# Fitting a nanobody to a DNA glycosylase

The nanobody covered a patch of the Burkholderiales G/U mismatch-specific DNA glycosylase where a loop near the amino terminus ran between two helices. This surface offered nonpolar side chains for packing and exposed backbone for hydrogen bonding.

Target sequence: MSTLLQALPPLLSTQTRVLILGSFPGIASLKAQQYYGHPQNQFWKILQTVWPDGAPQQHAQSYAARCDWMLSKGLGLWDVYASCEREGSLDSNIRHAQLNDFAALARHCPDLQAVAHNGAESFKHAKYVQQVMASPMQDKPALEFCRLPSTSPANAAWRFERKLQVWRDLFVQHGLVKP

Starting nanobody: EVQLVESGGGLVQPGGSLRLSCAASGRTDRILVMAWYRQAPGKGRELVAGINLFGATKYADSVKGRFTISRDNAKNTLYLQMNSLRPEDTAVYYCAAASIIGASGVSSSPAGYPYWGQGTLVTVSS

The predicted pose of the binder on its target:
Amino acid sequence: MSTLLQALPPLLSTQTRVLILGSFPGIASLKAQQYYGHPQNQFWKILQTVWPDGAPQQHAQSYAARCDWMLSKGLGLWDVYASCEREGSLDSNIRHAQLNDFAALARHCPDLQAVAHNGAESFKHAKYVQQVMASPMQDKPALEFCRLPSTSPANAAWRFERKLQVWRDLFVQHGLVKP
Amino acid sequence: EVQLVESGGGLVQPGGSLRLSCAASGRTDRILVMAWYRQAPGKGRELVAGINLFGATKYADSVKGRFTISRDNAKNTLYLQMNSLRPEDTAVYYCAAASIIGASGVSSSPAGYPYWGQGTLVTVSS
Repeated sequence: MSTLLQALPPLLSTQTRVLILGSFPGIASLKAQQYYGHPQNQFWKILQTVWPDGAPQQHAQSYAARCDWMLSKGLGLWDVYASCEREGSLDSNIRHAQLNDFAALARHCPDLQAVAHNGAESFKHAKYVQQVMASPMQDKPALEFCRLPSTSPANAAWRFERKLQVWRDLFVQHGLVKP
Repeated sequence: EVQLVESGGGLVQPGGSLRLSCAASGRTDRILVMAWYRQAPGKGRELVAGINLFGATKYADSVKGRFTISRDNAKNTLYLQMNSLRPEDTAVYYCAAASIIGASGVSSSPAGYPYWGQGTLVTVSS
């Protein structure tokens, strides 16, 4: 019997401009209680490459300091699923998933410009997330919803440099990084 | 900006109960975390309990099972129900608020909270 699993809490600031949504944490991330905790996941490597100077994004700093640094750049993190049953770490094994409640984000993240899905499983829910978040956005540009190439080690088809370019372009588009 | 006003403190006997309230006003859309801190004479401020926008809570070990934090989003009000009070709970209780949900979900460090109320005194004594 599959065990019911609980996702990680969100990382957010009222100054967050781009929210990155995954599907659900892998086993390594759940054990560590850290987003993208698998050593071969490229999420943190992308961030370090985009912002190479001065930041506590490596092993020399606590995970909490790395998260505060990321938040200071205008990023936020969450997943689309609050809970699910799953054997192993593959998205294809997710069953009986419950979605997170996105309604509060629009009211409490007024600077939010984009929601970017890290991978296909997360992106399946883009229309739902868009519907839930749309109504509090009166008199503001509509949120952008897009899909990023997955940072998971399972995404073997994309070289790091190709993923980096797509991720960096999104950050430039939203003013998190200079062109 | 954000204003926080505490109420409900007072004198109570050991084993008694109190309910603290914190009314938030101003830019309450900037509040992602609310917390109760307390400061006993000669000590630093310590986290008592916190709650974030998504309902995640954190309690100091010394109050678990006795205190319950809650919030009323419609009234922008934070509550602390304090039961089975002890003399060591005597302190000034502060409401605090933050605009960041970091890795812990509810920060334990006072430095993580830019907004503070004036405090309300709770005295537990026979």

The binder's first two antigen-binding loops, CDR1 and CDR2, spanned the target's Pro10 to Thr14 loop and the helix bearing His108. CDR3 paired with that loop's backbone and reached the target helix bearing Tyr63. Numbering is sequential along each chain, not by an antibody scheme.

All structures and outcomes came from computation rather than experiment. Each step replaced binder residues in the baseline, the best design up to that point.

## Step 1

Asp29 to Phe and Leu32 to Tyr in CDR1, with Ser99 to Thr in CDR3, were predicted to weaken binding greatly. Leu32 had nestled among target Leu12, Ser13, Thr14 and His108, while Ser99 had paired with the Thr14 backbone. Larger side chains may have crowded this junction, but no reliable pose emerged, and the starting design remained the baseline.

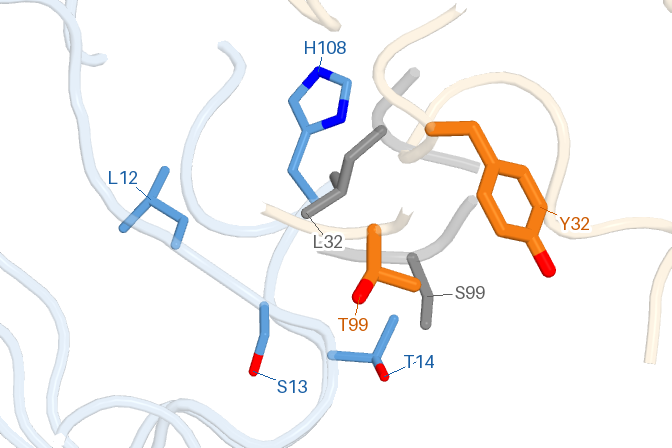
Leu32 to Tyr and Ser99 to Thr, old side chains in gray and new in orange, with target Leu12, Ser13, Thr14 and His108 in blue. In every panel, a dashed line is a polar contact in that particular model; the text goes by what most predictions agree on, which may be fewer bonds.

## Step 2

Much weaker binding was predicted for Arg30 to Val (CDR1), Leu53 to Lys (CDR2) and Ser99 to Phe, which were discarded. Arg30 and Ser99 had rested against target Thr14, and Leu53 against Ala104 and His108. A charge at that last contact may have been costly, though the variant could not be placed with confidence.

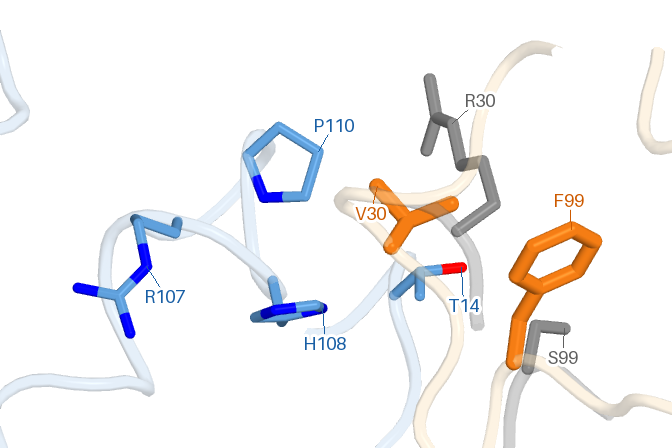
Ser99 to Phe and Arg30 to Val, overlaid on the earlier pose, with target Thr14, Arg107, His108 and Pro110.

## Step 3

Asp29 to Leu, with Gly102 to Ala in CDR3, was predicted to weaken binding sharply, and neither was kept. Asp29 had made a backbone hydrogen bond to target His108, and Gly102 had grazed Pro10, Leu11 and Leu71. Glycine permits tight approaches and unusual turns that alanine might disturb, but the new pose was too uncertain to tell.

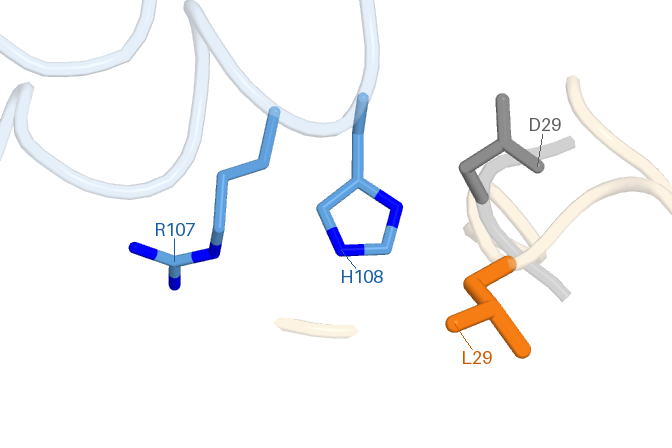
Asp29 to Leu, overlaid on the earlier pose, with target Arg107 and His108.

## Step 4

Leu32 to Tyr, Phe54 to Leu (CDR2) and Ile101 to Leu (CDR3) greatly weakened predicted binding and were dropped. Phe54 had lain against target Pro10, Leu12 and Trp78, and Ile101 had paired with the Leu12 backbone. Leucine may have underfilled the ring's hydrophobic site, although no dependable model showed this.

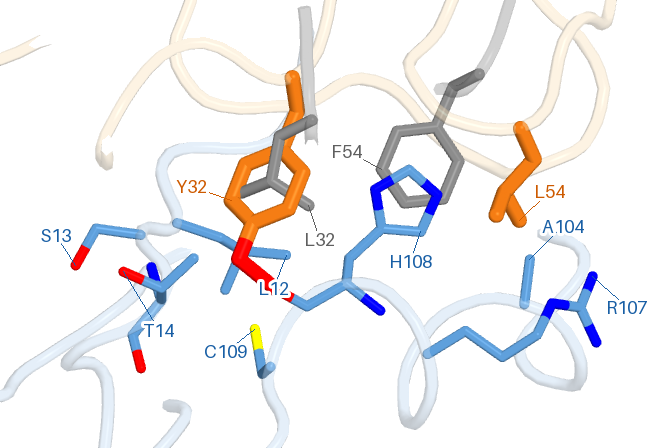
Leu32 to Tyr and Phe54 to Leu, with target residues including Leu12, Thr14, Ala104 and His108.

## Step 5

Leu53 to Ile, with Ala103 to Pro in CDR3, was predicted to strengthen binding. Proline kept alanine's contacts with target Tyr63, Ala64 and Cys67 and added Leu11, so its ring plausibly filled nonpolar space while stiffening the loop. Ile53 held target His108 but gave up Ala104, which binder Phe54 now reached. Binder Asp29 lost its hydrogen bond. Both replacements entered the baseline, their separate contributions unknown.

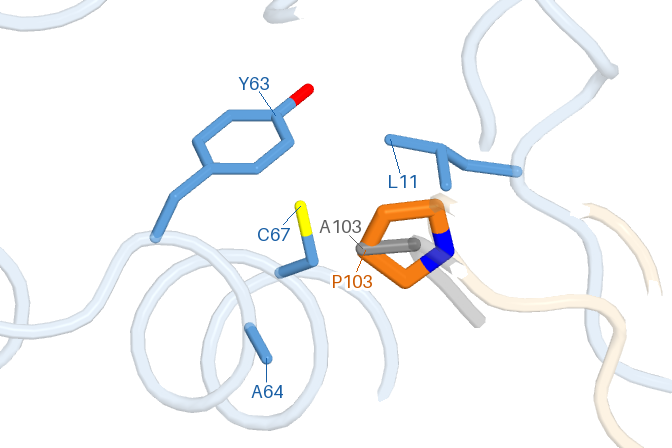
Ala103 to Pro, with target Leu11, Tyr63, Ala64 and Cys67.

## Step 6

Ile53 to Lys and Ile101 to Tyr were predicted to weaken binding severely and were rejected. The isoleucines had leaned on target His108 and Pro10, respectively. A charge and a bulky ring may have suited these contacts poorly, but the variant's position was unresolved.

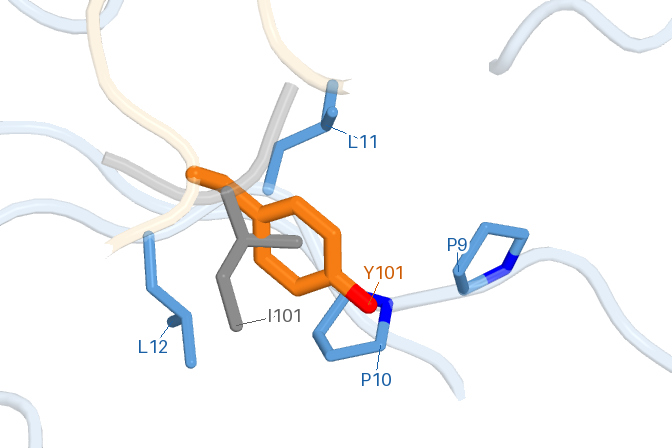
Ile101 to Tyr, with target Pro9, Pro10, Leu11 and Leu12.

## Step 7

With Phe54 to Tyr and Ile101 to Val, predicted binding became far weaker, so the baseline stood. Phe54 had been surrounded by target Pro10, Leu12, Trp78, Ala104 and Leu105. Burying a hydroxyl there could be costly, and valine might fall short of Pro10, though no trustworthy pose supported either inference.

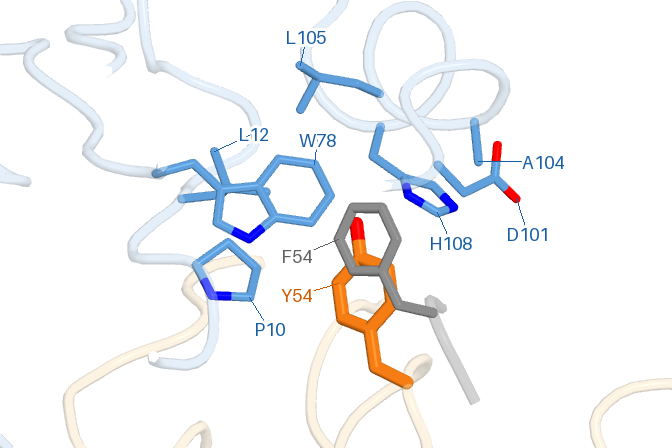
Phe54 to Tyr, with target residues including Pro10, Leu12, Trp78 and Leu105.

## Step 8

Asp29 to Arg and Pro103 to Asn were predicted to weaken binding and were set aside. Arg29 met target Arg107 and restored the backbone hydrogen bond to His108, but Asn103 lost target Leu11 and Cys67. Exchanging a nonpolar ring for a polar amide probably cost more than arginine gained.

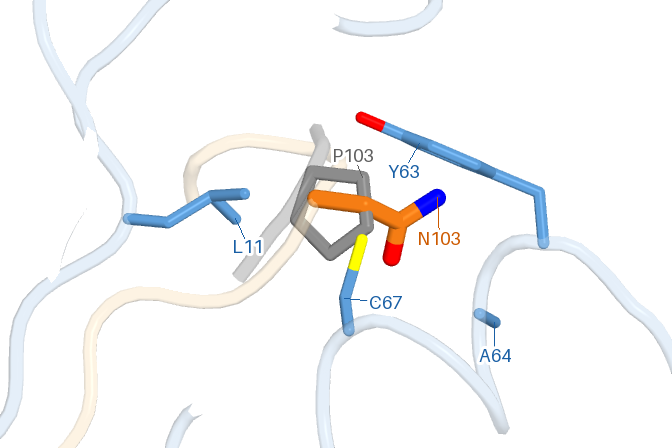
Pro103 to Asn, with target Leu11, Tyr63, Ala64 and Cys67.

## Step 9

A large predicted weakening followed Ile53 to Ser, Phe54 to Ile and Gly102 to Phe, and none was retained. CDR2 lost hydrophobic bulk, while CDR3 gained a ring where glycine had skimmed target Pro10 and Leu11. Either could have accounted for the lack of a convincing pose.

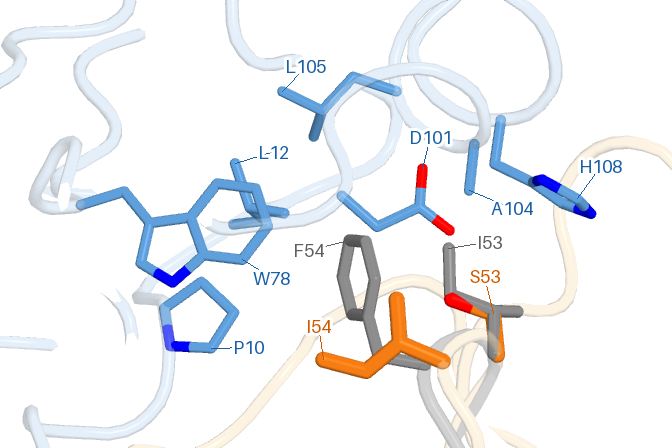
Phe54 to Ile and Ile53 to Ser, overlaid on the earlier pose, with target residues including Leu12, Trp78 and His108.

## Step 10

Arg30 to Asn, Phe54 to Leu and Gly102 to Leu were predicted to weaken binding greatly, leaving the baseline unchanged. They shortened the side chain beside target Thr14, removed the ring beside Trp78 and added bulk near Leu11. Without a reliable structure, the cause remained open.

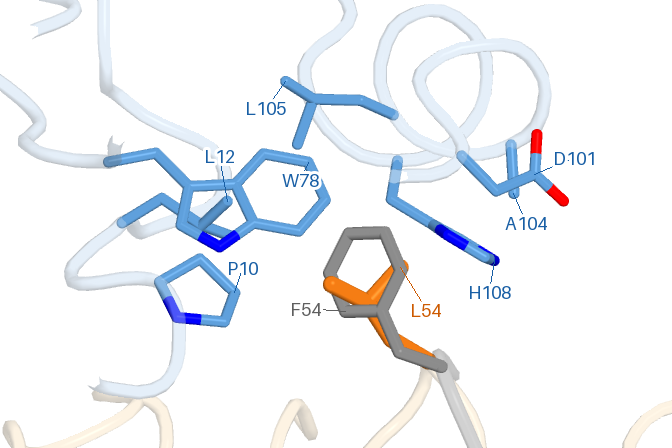
Phe54 to Leu, with target residues including Pro10, Leu12, Trp78 and His108.

## Step 11

Phe54 to Leu, with Ser104 to Thr and Gly105 to Leu in CDR3, sharply weakened predicted binding and was not adopted. The two CDR3 residues had only brushed target Pro9. No clear pose emerged, as with the earlier Leu54 variants, which cast suspicion on the missing ring without isolating it.

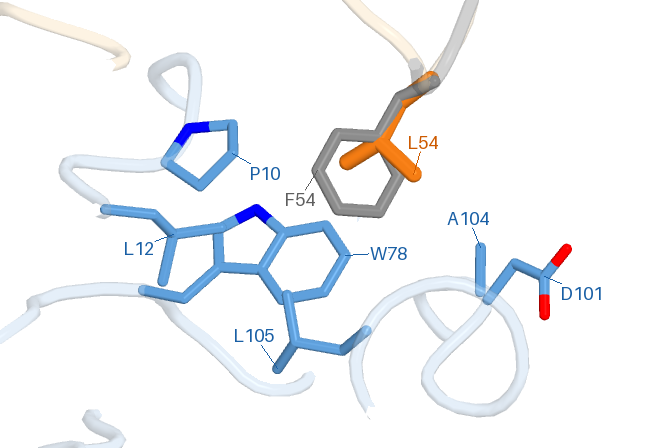
Phe54 to Leu, with target residues including Pro10, Trp78, Ala104 and Leu105.

## Step 12

Weaker binding was predicted for Asp29 to Asn, Leu32 to Phe and Ile101 to Leu, so the baseline held. Each added a target contact: Asn29 hydrogen-bonded to the Arg107 backbone, Phe32 reached Cys109, and Leu101 pressed against Leu12. However, binder Phe54 lost target Ala104 and Leu105, suggesting that these gains had shifted a more valuable anchor.

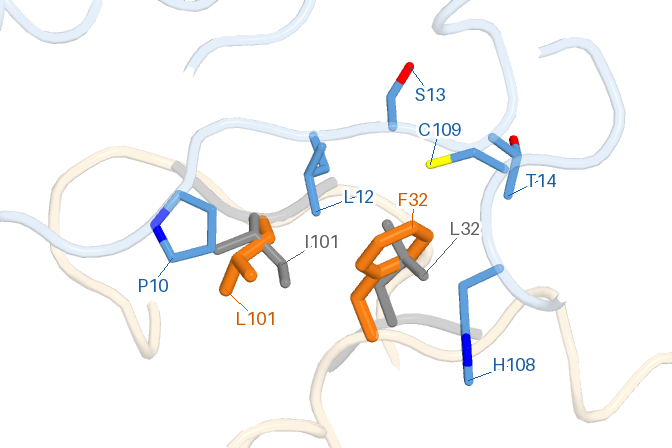
Leu32 to Phe and Ile101 to Leu, with target residues including Pro10, Leu12, His108 and Cys109.

## Step 13

Ala98 to Gly, Ile100 to Thr and Gly112 to Asp, all in CDR3, were predicted to strengthen binding and joined the baseline. Their own contacts did not explain why: positions 98 and 112 had no persistent target contact, and Thr100 sat more loosely against target Ser13 than isoleucine had. Elsewhere, binder Arg30 gained packing against target Pro110 and a salt bridge with Asp111, perhaps because the altered loop let the nanobody settle differently.

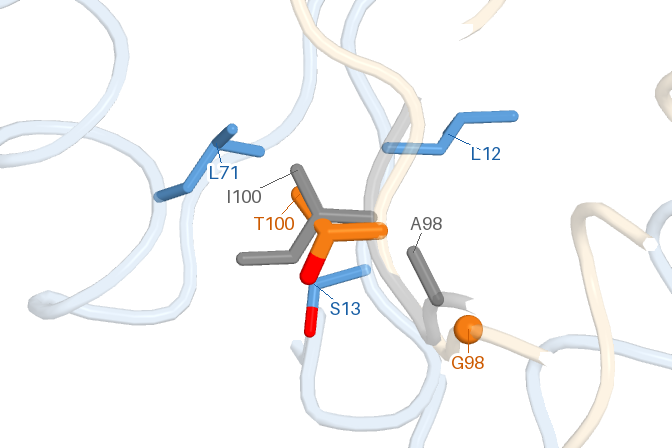
Ile100 to Thr and Ala98 to Gly, with target Leu12, Ser13 and Leu71.

## Step 14

Arg27 to Trp in CDR1 and Gly102 to Val were predicted to weaken binding severely and were discarded. Trp27 lost a glancing contact with target Pro110, and Val102 still only skimmed Pro10 and Leu11. Binder Asp29 and Thr100 recovered contacts with target His108 and Ser13, but Arg30 lost Pro110 and its salt bridge, probably the greater change.

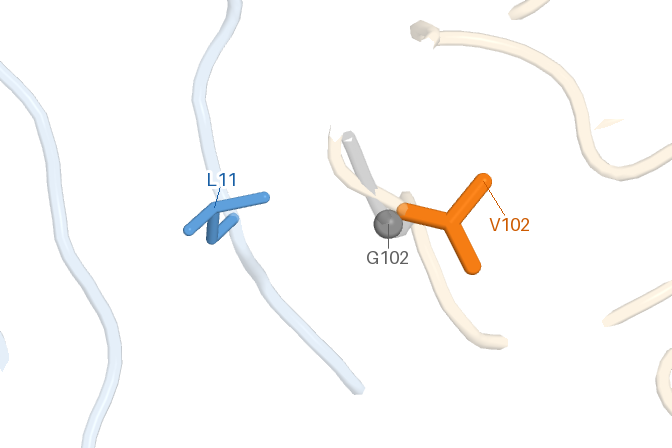
Gly102 to Val, with target Leu11.

## Step 15

Ser99 to Gln, with Pro114 to Asp in CDR3, left predicted binding essentially unchanged, and the baseline stayed. Gln99 preserved the backbone pairing and packing with target Thr14 and added a hydrogen bond, while position 114 still made no lasting contact. The new bond may merely have replaced one to water.

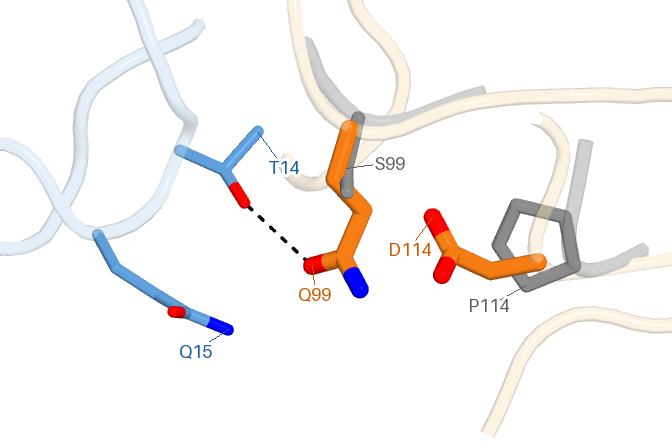
Ser99 to Gln and Pro114 to Asp, with target Thr14 and Gln15.

## Step 16

Ile53 to Thr, Phe54 to Trp and Ile101 to Leu were predicted to weaken binding greatly and were rejected. All three kept their contacts, and Trp54 also reached target Ala104 and hydrogen-bonded to the Asp101 backbone. Binder Asp29 and Thr100 gained contacts too. Yet CDR1 lost the Arg30 salt bridge, Ile31's backbone bond to target His108 and Leu32's contact with target Leu12. The larger ring may have levered that loop out of place.

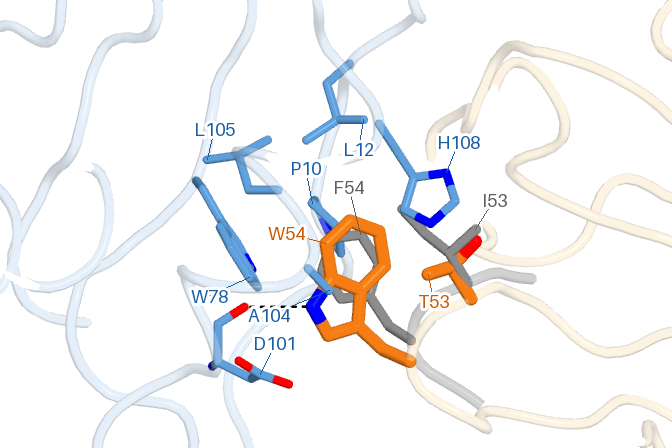
Phe54 to Trp and Ile53 to Thr, with target residues including Trp78, Asp101, Ala104 and His108.

## What the target wanted from a binder

The best design came from step 13 and carried Leu53 to Ile, Ala98 to Gly, Ile100 to Thr, Ala103 to Pro and Gly112 to Asp. It was predicted to bind far more strongly than the starting nanobody, with moderate confidence in the modelled interface.

Final nanobody: EVQLVESGGGLVQPGGSLRLSCAASGRTDRILVMAWYRQAPGKGRELVAGINIFGATKYADSVKGRFTISRDNAKNTLYLQMNSLRPEDTAVYYCAAGSTIGPSGVSSSPADYPYWGQGTLVTVSS

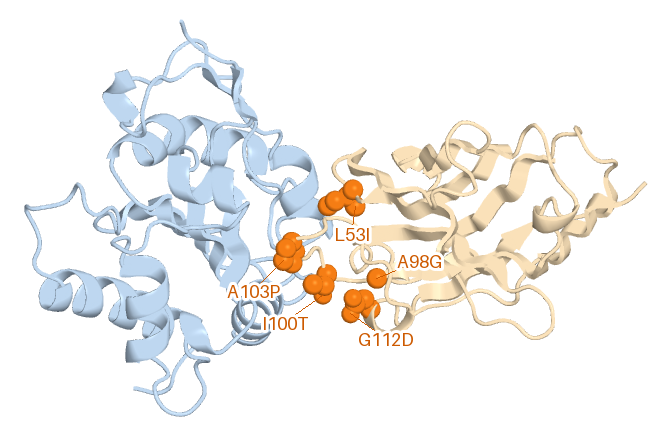
The final complex, with the target in pale blue, the binder in pale orange and side chains differing from the start as orange spheres.

The predictions favored closely fitted nonpolar side chains on the binder: Phe54 among target Pro10, Leu12, Trp78 and Leu105, Leu32 and Ile53 against target His108, and Pro103 between target Leu11 and the Tyr63 helix. Binder positions 31, 99 and 101 supplied backbone hydrogen bonds, and the long, positive Arg30 reached target Asp111.

They disfavored every variant that replaced binder Phe54 or Ile101, enlarged Leu32 or Gly102, or put a polar side chain at 53 or 103, although none of these replacements was tested alone. Preserving the joint fit of all three loops appeared to matter more than adding contacts at any one position.